The target is an SRPBCC family protein from Bacteroidota.

Target sequence: MGARSTETGQVTNTTDREIVTTRIIEAQRELVWKAFTDPKALAQWYGPNGFKLTTKVFEFEEGGDWIFVMHSPDGRDYPNWVQFRTITRPARIMHDHGADEGEVMFRAEITFDDLGDRTRVTLRSVFSTKEALEVVVREHGAVEGAKQTLARLDEYLKQIRNNG

Starting antibody Fv, numbered sequentially along each chain: VH: EVKLQESGGGLVQPGGSLKLSCATSGFAFDFYYMYWVRQTPEKRLEWVAYITDEGGSPYYPDTVKGRFTISRDNAKNTLYLQMSRLKSEDTAMYYCARGVFGRGLAYWGQGTTVTVSS VL: DIVLTQSPSSLSASLGDTITITCHASQNVGKNLSWYQQKPGNIPKLLIYKASYLFTGVPSRFSGSGSGTGFTLTISSLQPEDIATYYCQQNYKNTVTFGGGTKLEIK

This is the structural model for those sequences.
Amino acid sequence: MGARSTETGQVTNTTDREIVTTRIIEAQRELVWKAFTDPKALAQWYGPNGFKLTTKVFEFEEGGDWIFVMHSPDGRDYPNWVQFRTITRPARIMHDHGADEGEVMFRAEITFDDLGDRTRVTLRSVFSTKEALEVVVREHGAVEGAKQTLARLDEYLKQIRNNG
Amino acid sequence: EVKLQESGGGLVQPGGSLKLSCATSGFAFDFYYMYWVRQTPEKRLEWVAYITDEGGSPYYPDTVKGRFTISRDNAKNTLYLQMSRLKSEDTAMYYCARGVFGRGLAYWGQGTTVTVSS
Amino acid sequence: DIVLTQSPSSLSASLGDTITITCHASQNVGKNLSWYQQKPGNIPKLLIYKASYLFTGVPSRFSGSGSGTGFTLTISSLQPEDIATYYCQQNYKNTVTFGGGTKLEIK
């Protein structure tokens, strides 16, 4: 660990430009972690209801990329580019997220709290501005989309448990 | 549209000081690492400093450490380079650039010229 | 300090040729290596990052390869607009260094 820079750093309040979504997932943390870190698993559950995804690149490491396309039920394609910043297995993933190469539309933090046989998953997305947040909430249903995504995770993991 | 505009260059005597600014727009400044890179008259590219995103940790090569200070004002979307004890070998075109963790420098300003001459 | 050594320092080639430029790092930098093109009078432009990722809008005749200490930029089907100086750059950990450049001319 290098020298601390926190004595000279700034702390930014982001509460007016973030979305926080939490769900208790009916699975042990290691299984939840695997569902977030395996591109075959992500293709089964990730995204709002009715969306499918196609992964082009998945490099799960600090500095790695996840490049994918979300396919909406109405036939539109949405490019996505995730840039992994911090990975603390099995408790935390932080990444930047945008549509295009090098773009950061929001910064996301995913935390996995161990509740024994269950896991509390928290998705925290920090947007560049309050206005950017308002657009995605109003025009793209970002709050409901995040809830649906975690619900699909829970269902996916229940199906794996039943098939096993 | 991502825009980077450097200013503050000029002619300065050895031992002098100069402060460069880079005004930015078109992106969420506090999400990005910011860089100063200079190009010497011999066309060598040399990294001068970078500063990490929101928290603002600065990094320097040994050639300028202790003489140059990089800083950022996230409220003004502006990057700075304070240069002190300038030497003739500091003569260069100084570019401001935007970076992302683990990547190359895709966005550069047009540069500002610093000439250190007696 | 991580030193990057580019070879050759200058190169003359014909239109349509395929050429290669190499960059050797004095220490293992993994895939933390980028390539830039600088045409006369212009600012540097990013071509490739993470050793082999082609930056958006860069023609597919540019490609990069390598890891660790040895890296290659390949330009196929050389065009007149490829007259430029090419630089490699590493960004391993908290340091950044550039190679000395390779000047490409079309004969």

All structures and outcomes here are computed estimates, not measurements.

The first trial makes heavy-chain V100Y in CDR-H3, where the valine only grazes target Q83 and G102. Here is the call: predicted binding is up from the start, and the variant becomes the running best. The tyrosine lies against target W81, Q83, D96, G102 and V104 and hydrogen-bonds to Q83 and D96. The pose shifts, and heavy-chain R98 and R103 gain salt bridges to target E103 and E101, respectively. A larger side chain probably fills space that valine leaves open.

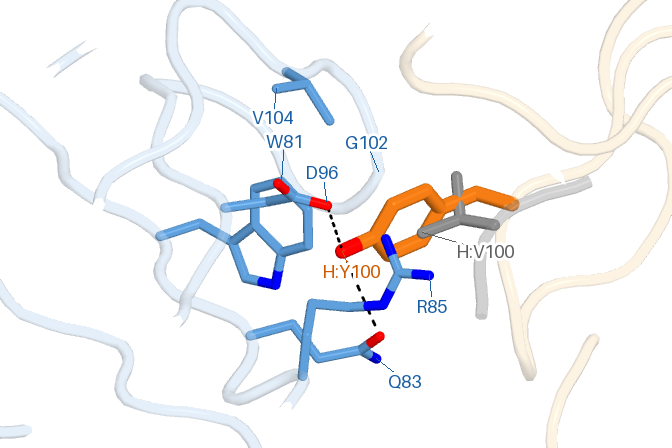
Heavy-chain V100Y near target W81, Q83, D96 and V104, with the old side chain gray, the new one orange and target residues blue. Throughout, dashed lines are the polar contacts of just the one model drawn; a bond that most other predictions lack is treated as absent in the text.

Heavy-chain D53Y replaces a CDR-H2 aspartate that forms salt bridges with target R85 and R107. Comparing predicted binding gives a large advantage to the running best. The tyrosine rests against target R107, but both bridges are gone. A neutral ring seems a poor substitute for negative charge beside these arginines.

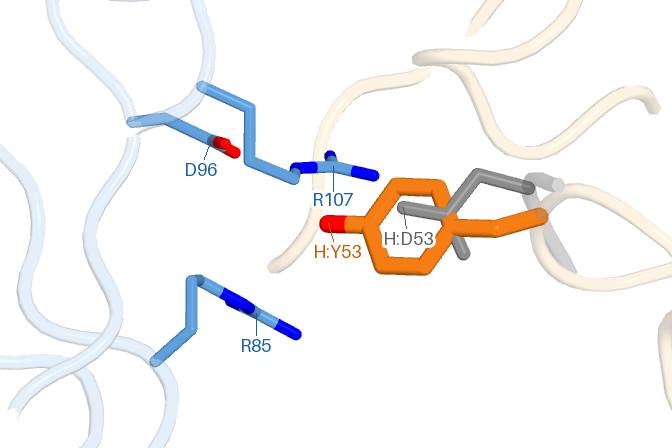
Heavy-chain D53Y near target R85, D96 and R107, with the old binder overlaid on the new pose.

Heavy-chain F31H alters a CDR-H1 phenylalanine that sits against target V104, F106, R107 and V126. Looking at this edit, the computed binding verdict is strongly unfavorable. Histidine keeps a backbone hydrogen bond to target R107 and still meets V104, but loses F106 and V126. This largely hydrophobic patch likely prefers the bigger, less polar ring.

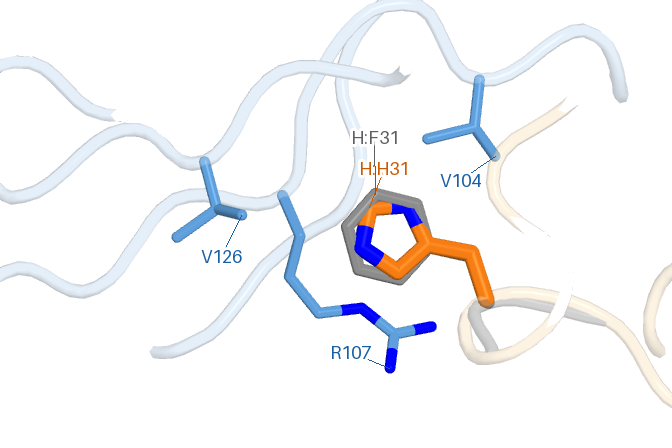
Heavy-chain F31H beside target V104, R107 and V126.

The next trial pairs heavy-chain Y32H with light-chain K50R. The CDR-H1 tyrosine touches target V104 and hydrogen-bonds to the backbone of G102 and V104, while the CDR-L2 lysine bridges to target D65. Here is the call for the pair: predicted binding is sharply down. The arginine bridges to both target E59 and D65, but the histidine holds no lasting contact, and heavy-chain R98 loses target E103. Histidine may be too short to reach the target loop, although the two edits' effects cannot be separated.

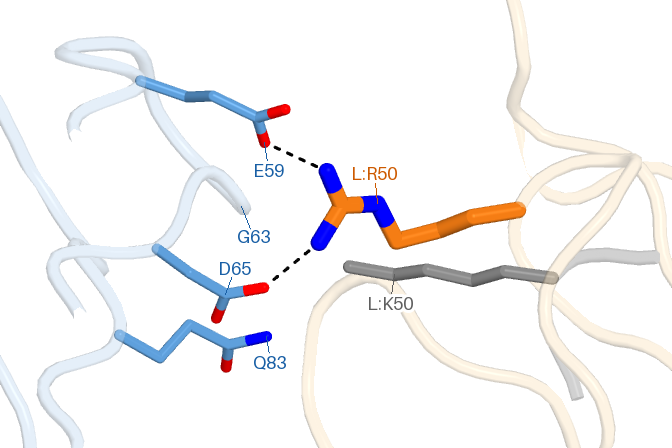
Light-chain K50R with target E59, G63, D65 and Q83.

Heavy-chain R98Y replaces the CDR-H3 arginine that pairs with target E103. In modelled binding, the advantage goes to the running best. Tyrosine finds no stable partner, and heavy-chain Y32 and Y107 lose their hydrogen bonds to the target loop at G102 to V104. The salt bridge plausibly helps hold that loop against the antibody.

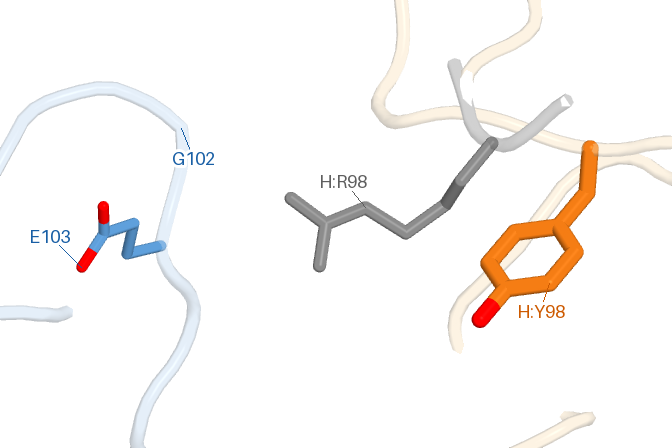
Heavy-chain R98Y near target G102 and E103.

Heavy-chain F31K/D53E changes both the ring on the hydrophobic patch and the aspartate facing target R85 and R107. For this pair, the predicted binding verdict is strongly unfavorable. Glutamate preserves both salt bridges. Lysine loses target F106 and V126 and brings its positive charge near target R17, whose bridge to heavy-chain D30 disappears. Lost packing and repulsion are plausible causes, but a cost from the longer acid cannot be excluded.

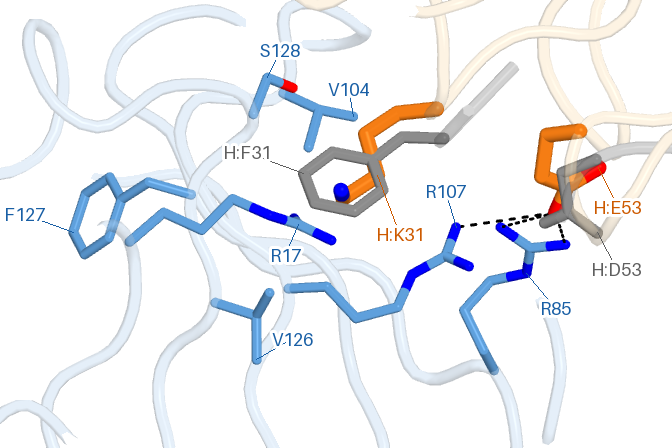
Heavy-chain F31K/D53E among target R17, R85, V104, R107 and V126.

Heavy-chain Y32K changes only the tyrosine that hydrogen-bonds to the backbone of target G102 and V104. The call is that predicted binding is far down. No reliable pose emerges, so the new contacts are unknown. A flexible, charged chain presumably cannot reproduce the ring's combination of packing and hydrogen bonding.

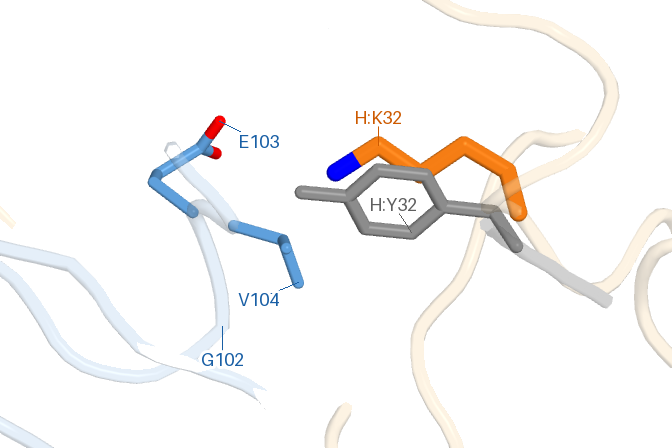
Heavy-chain Y32K with target G102, E103 and V104.

Heavy-chain F31I comes together with light-chain Y49D. The phenylalanine covers target V104, F106, R107 and V126, and the framework tyrosine hydrogen-bonds to target E101. Between this variant and the running best, expected binding heavily favors the running best. The complex cannot be placed with confidence. Isoleucine may cover the patch poorly, and aspartate may repel target E101, but neither explanation is isolated.

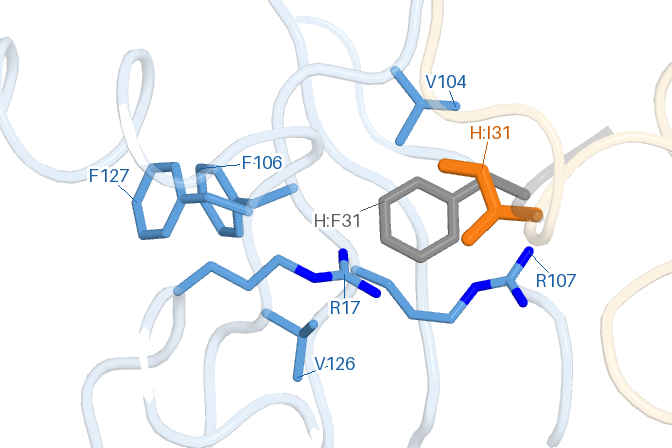
Heavy-chain F31I near target V104, F106, R107 and V126.

Heavy-chain R98Q puts a neutral amide in place of the arginine bridging to target E103. Looking at this edit, the modelled binding verdict is unfavorable. Glutamine makes no persistent contact, heavy-chain R103 loses its bridge to target E101, and heavy-chain Y107 loses its hydrogen bond to target E103. Together with the tyrosine result, this suggests that the acidic loop prefers a long, positive side chain here.

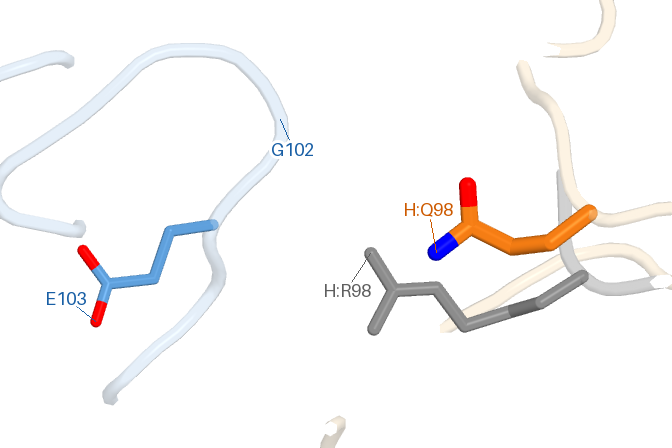
Heavy-chain R98Q beside target G102 and E103.

Heavy-chain D53G swaps the partner of target R85 and R107 for glycine. Here is the call: computed binding is down. Glycine does not engage the target, again pointing to the value of the salt bridges. The drop is smaller than with tyrosine, perhaps because there is no added bulk to accommodate.

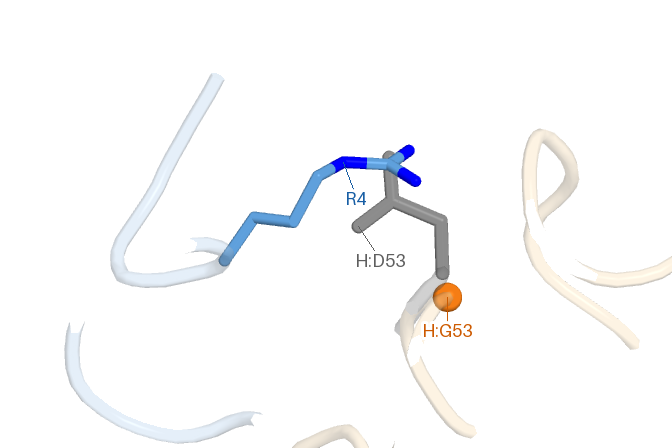
Heavy-chain D53G and target R4, with the old binder overlaid on the new pose.

Heavy-chain Y100L/G102Q edits two CDR-H3 positions. The tyrosine contacts target W81, G102 and V104 and hydrogen-bonds to Q83 and D96, while the glycine has no regular partner. Against the running best, the advantage in predicted binding goes to the variant, and both edits carry forward. Leucine keeps target W81, G102 and V104, and glutamine brushes target E62, G63 and Q83. Nearby, heavy-chain F101 gains packing with target R85, and heavy-chain R103 with target Q83. The tyrosine's hydrogen bonds appear dispensable in this setting, and the loop may sit better overall, but neither edit can take sole credit.

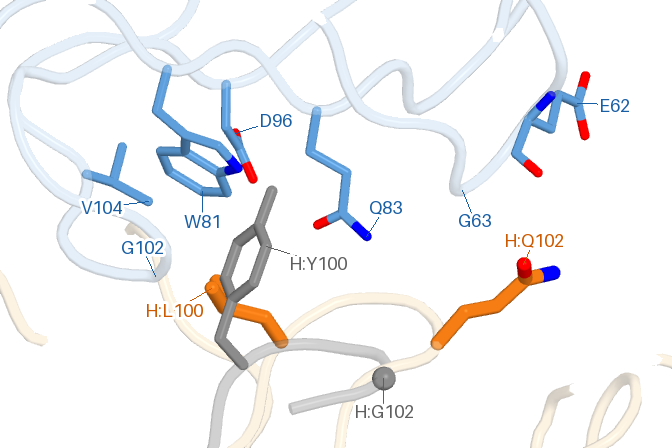
Heavy-chain Y100L/G102Q among target E62, G63, W81, Q83, G102 and V104.

Heavy-chain R98V/F101D replaces the arginine paired with target E103 and a CDR-H3 phenylalanine lying against target E62, G63 and R85. For these edits, the computed binding verdict is strongly unfavorable. The pose is too uncertain to assign contacts. Removing a positive charge and adding a negative one near an acidic surface could be responsible, as could losing the ring.

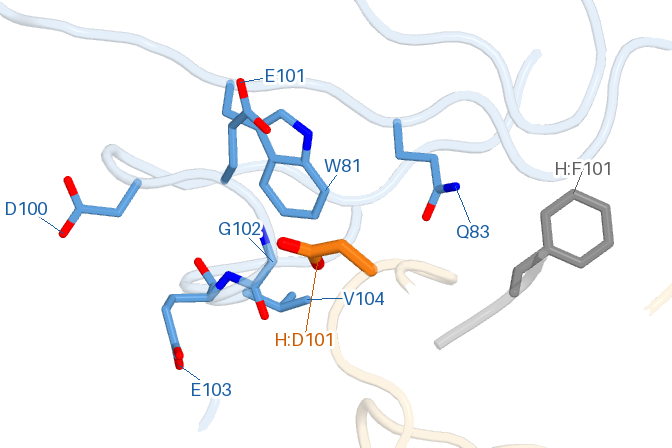
Heavy-chain F101D with target W81, Q83, E101 and E103, the variant overlaid on the earlier design's pose.

Heavy-chain D30I replaces the CDR-H1 aspartate that forms a salt bridge with target R17. Here is the call: predicted binding is up, and the edit joins the running best. Isoleucine settles against target S128 as heavy-chain A28 leaves it. Heavy-chain E54 switches its salt bridge from target R107 to R17 and also meets target T12. Nonpolar packing may suit position 30 better than charge, though these exchanged contacts do not clearly explain the gain.

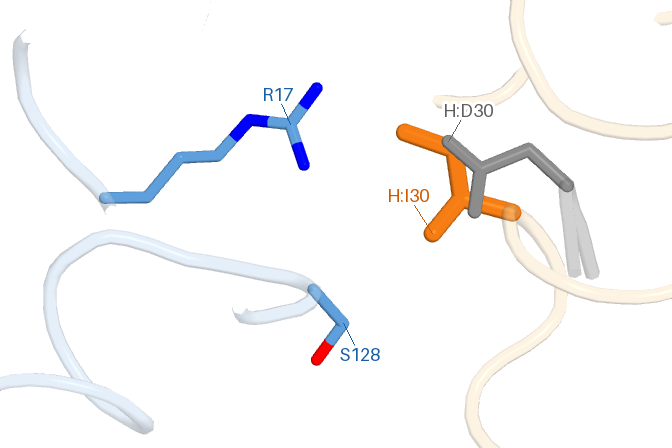
Heavy-chain D30I near target R17 and S128.

Heavy-chain E54D shortens the CDR-H2 acid that now touches target T12 and bridges to R17. Against the running best, modelled binding is about a tie, and the glutamate stays. Aspartate holds neither contact, probably for lack of reach, which suggests that they contribute little.

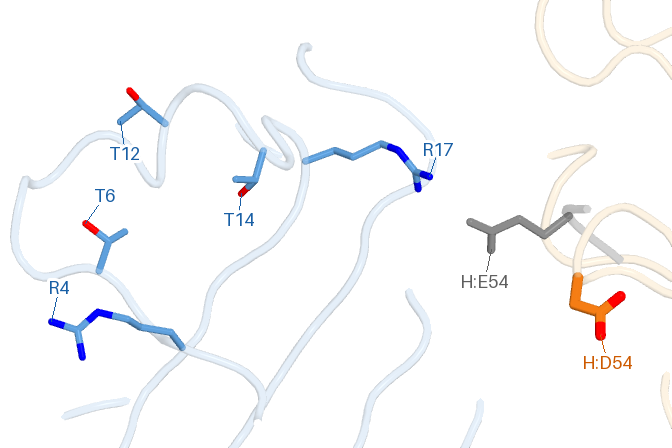
Heavy-chain E54D with target T12, T14 and R17.

Heavy-chain F101Y adds a hydroxyl to the ring that rests on target G63 and R85. Looking at this edit, the predicted binding verdict is neutral, so the phenylalanine remains. Tyrosine keeps the same packing and the backbone hydrogen bond to target Q83. Its hydroxyl finds no partner, and either ring seems to serve.

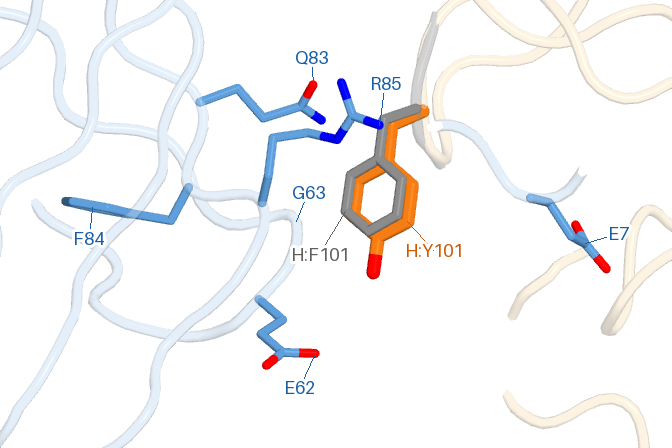
Heavy-chain F101Y beside target G63, Q83 and R85.

The best design overall carries heavy-chain D30I/V100L/G102Q with an unchanged light chain. It is predicted to bind far better than the start, and its interface is modelled with confidence.

Final sequence: VH: EVKLQESGGGLVQPGGSLKLSCATSGFAFIFYYMYWVRQTPEKRLEWVAYITDEGGSPYYPDTVKGRFTISRDNAKNTLYLQMSRLKSEDTAMYYCARGLFQRGLAYWGQGTTVTVSS VL: DIVLTQSPSSLSASLGDTITITCHASQNVGKNLSWYQQKPGNIPKLLIYKASYLFTGVPSRFSGSGSGTGFTLTISSLQPEDIATYYCQQNYKNTVTFGGGTKLEIK

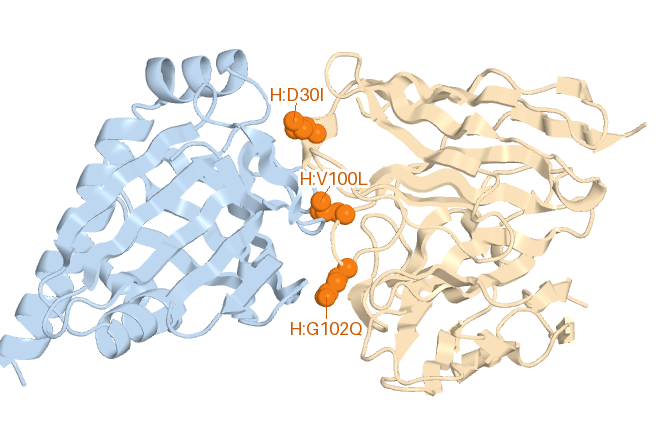
The final complex, with the target pale blue, the binder pale orange and the side chains that differ from the start as orange spheres.

The predictions favor a binder that combines aromatic packing with matched charges. On the heavy chain, that means phenylalanine at 31 for the patch around target V104 and F106, tyrosine at 32 for the backbone of target G102 and V104, aspartate at 53 for target R85 and R107, and arginine at 98 for target E103. Heavy-chain position 100 appears to want enough bulk to reach target W81 and V104, with leucine faring best when accompanied by glutamine at heavy-chain 102. Isoleucine is preferred to aspartate at heavy-chain 30, while 54 accepts either acid and 101 either phenylalanine or tyrosine. Heavy-chain R103 pairs with target D65, and light-chain Y49, K50 and Y53 add hydrogen bonds, though none of these is tested alone.

The predictions disfavor replacing the rings at heavy-chain 31 and 32 with smaller or charged side chains, and neutralizing heavy-chain 53 or 98. Aspartate at light-chain 49 or heavy-chain 101, near the target's acidic loops, also looks risky, although that evidence comes only from paired edits.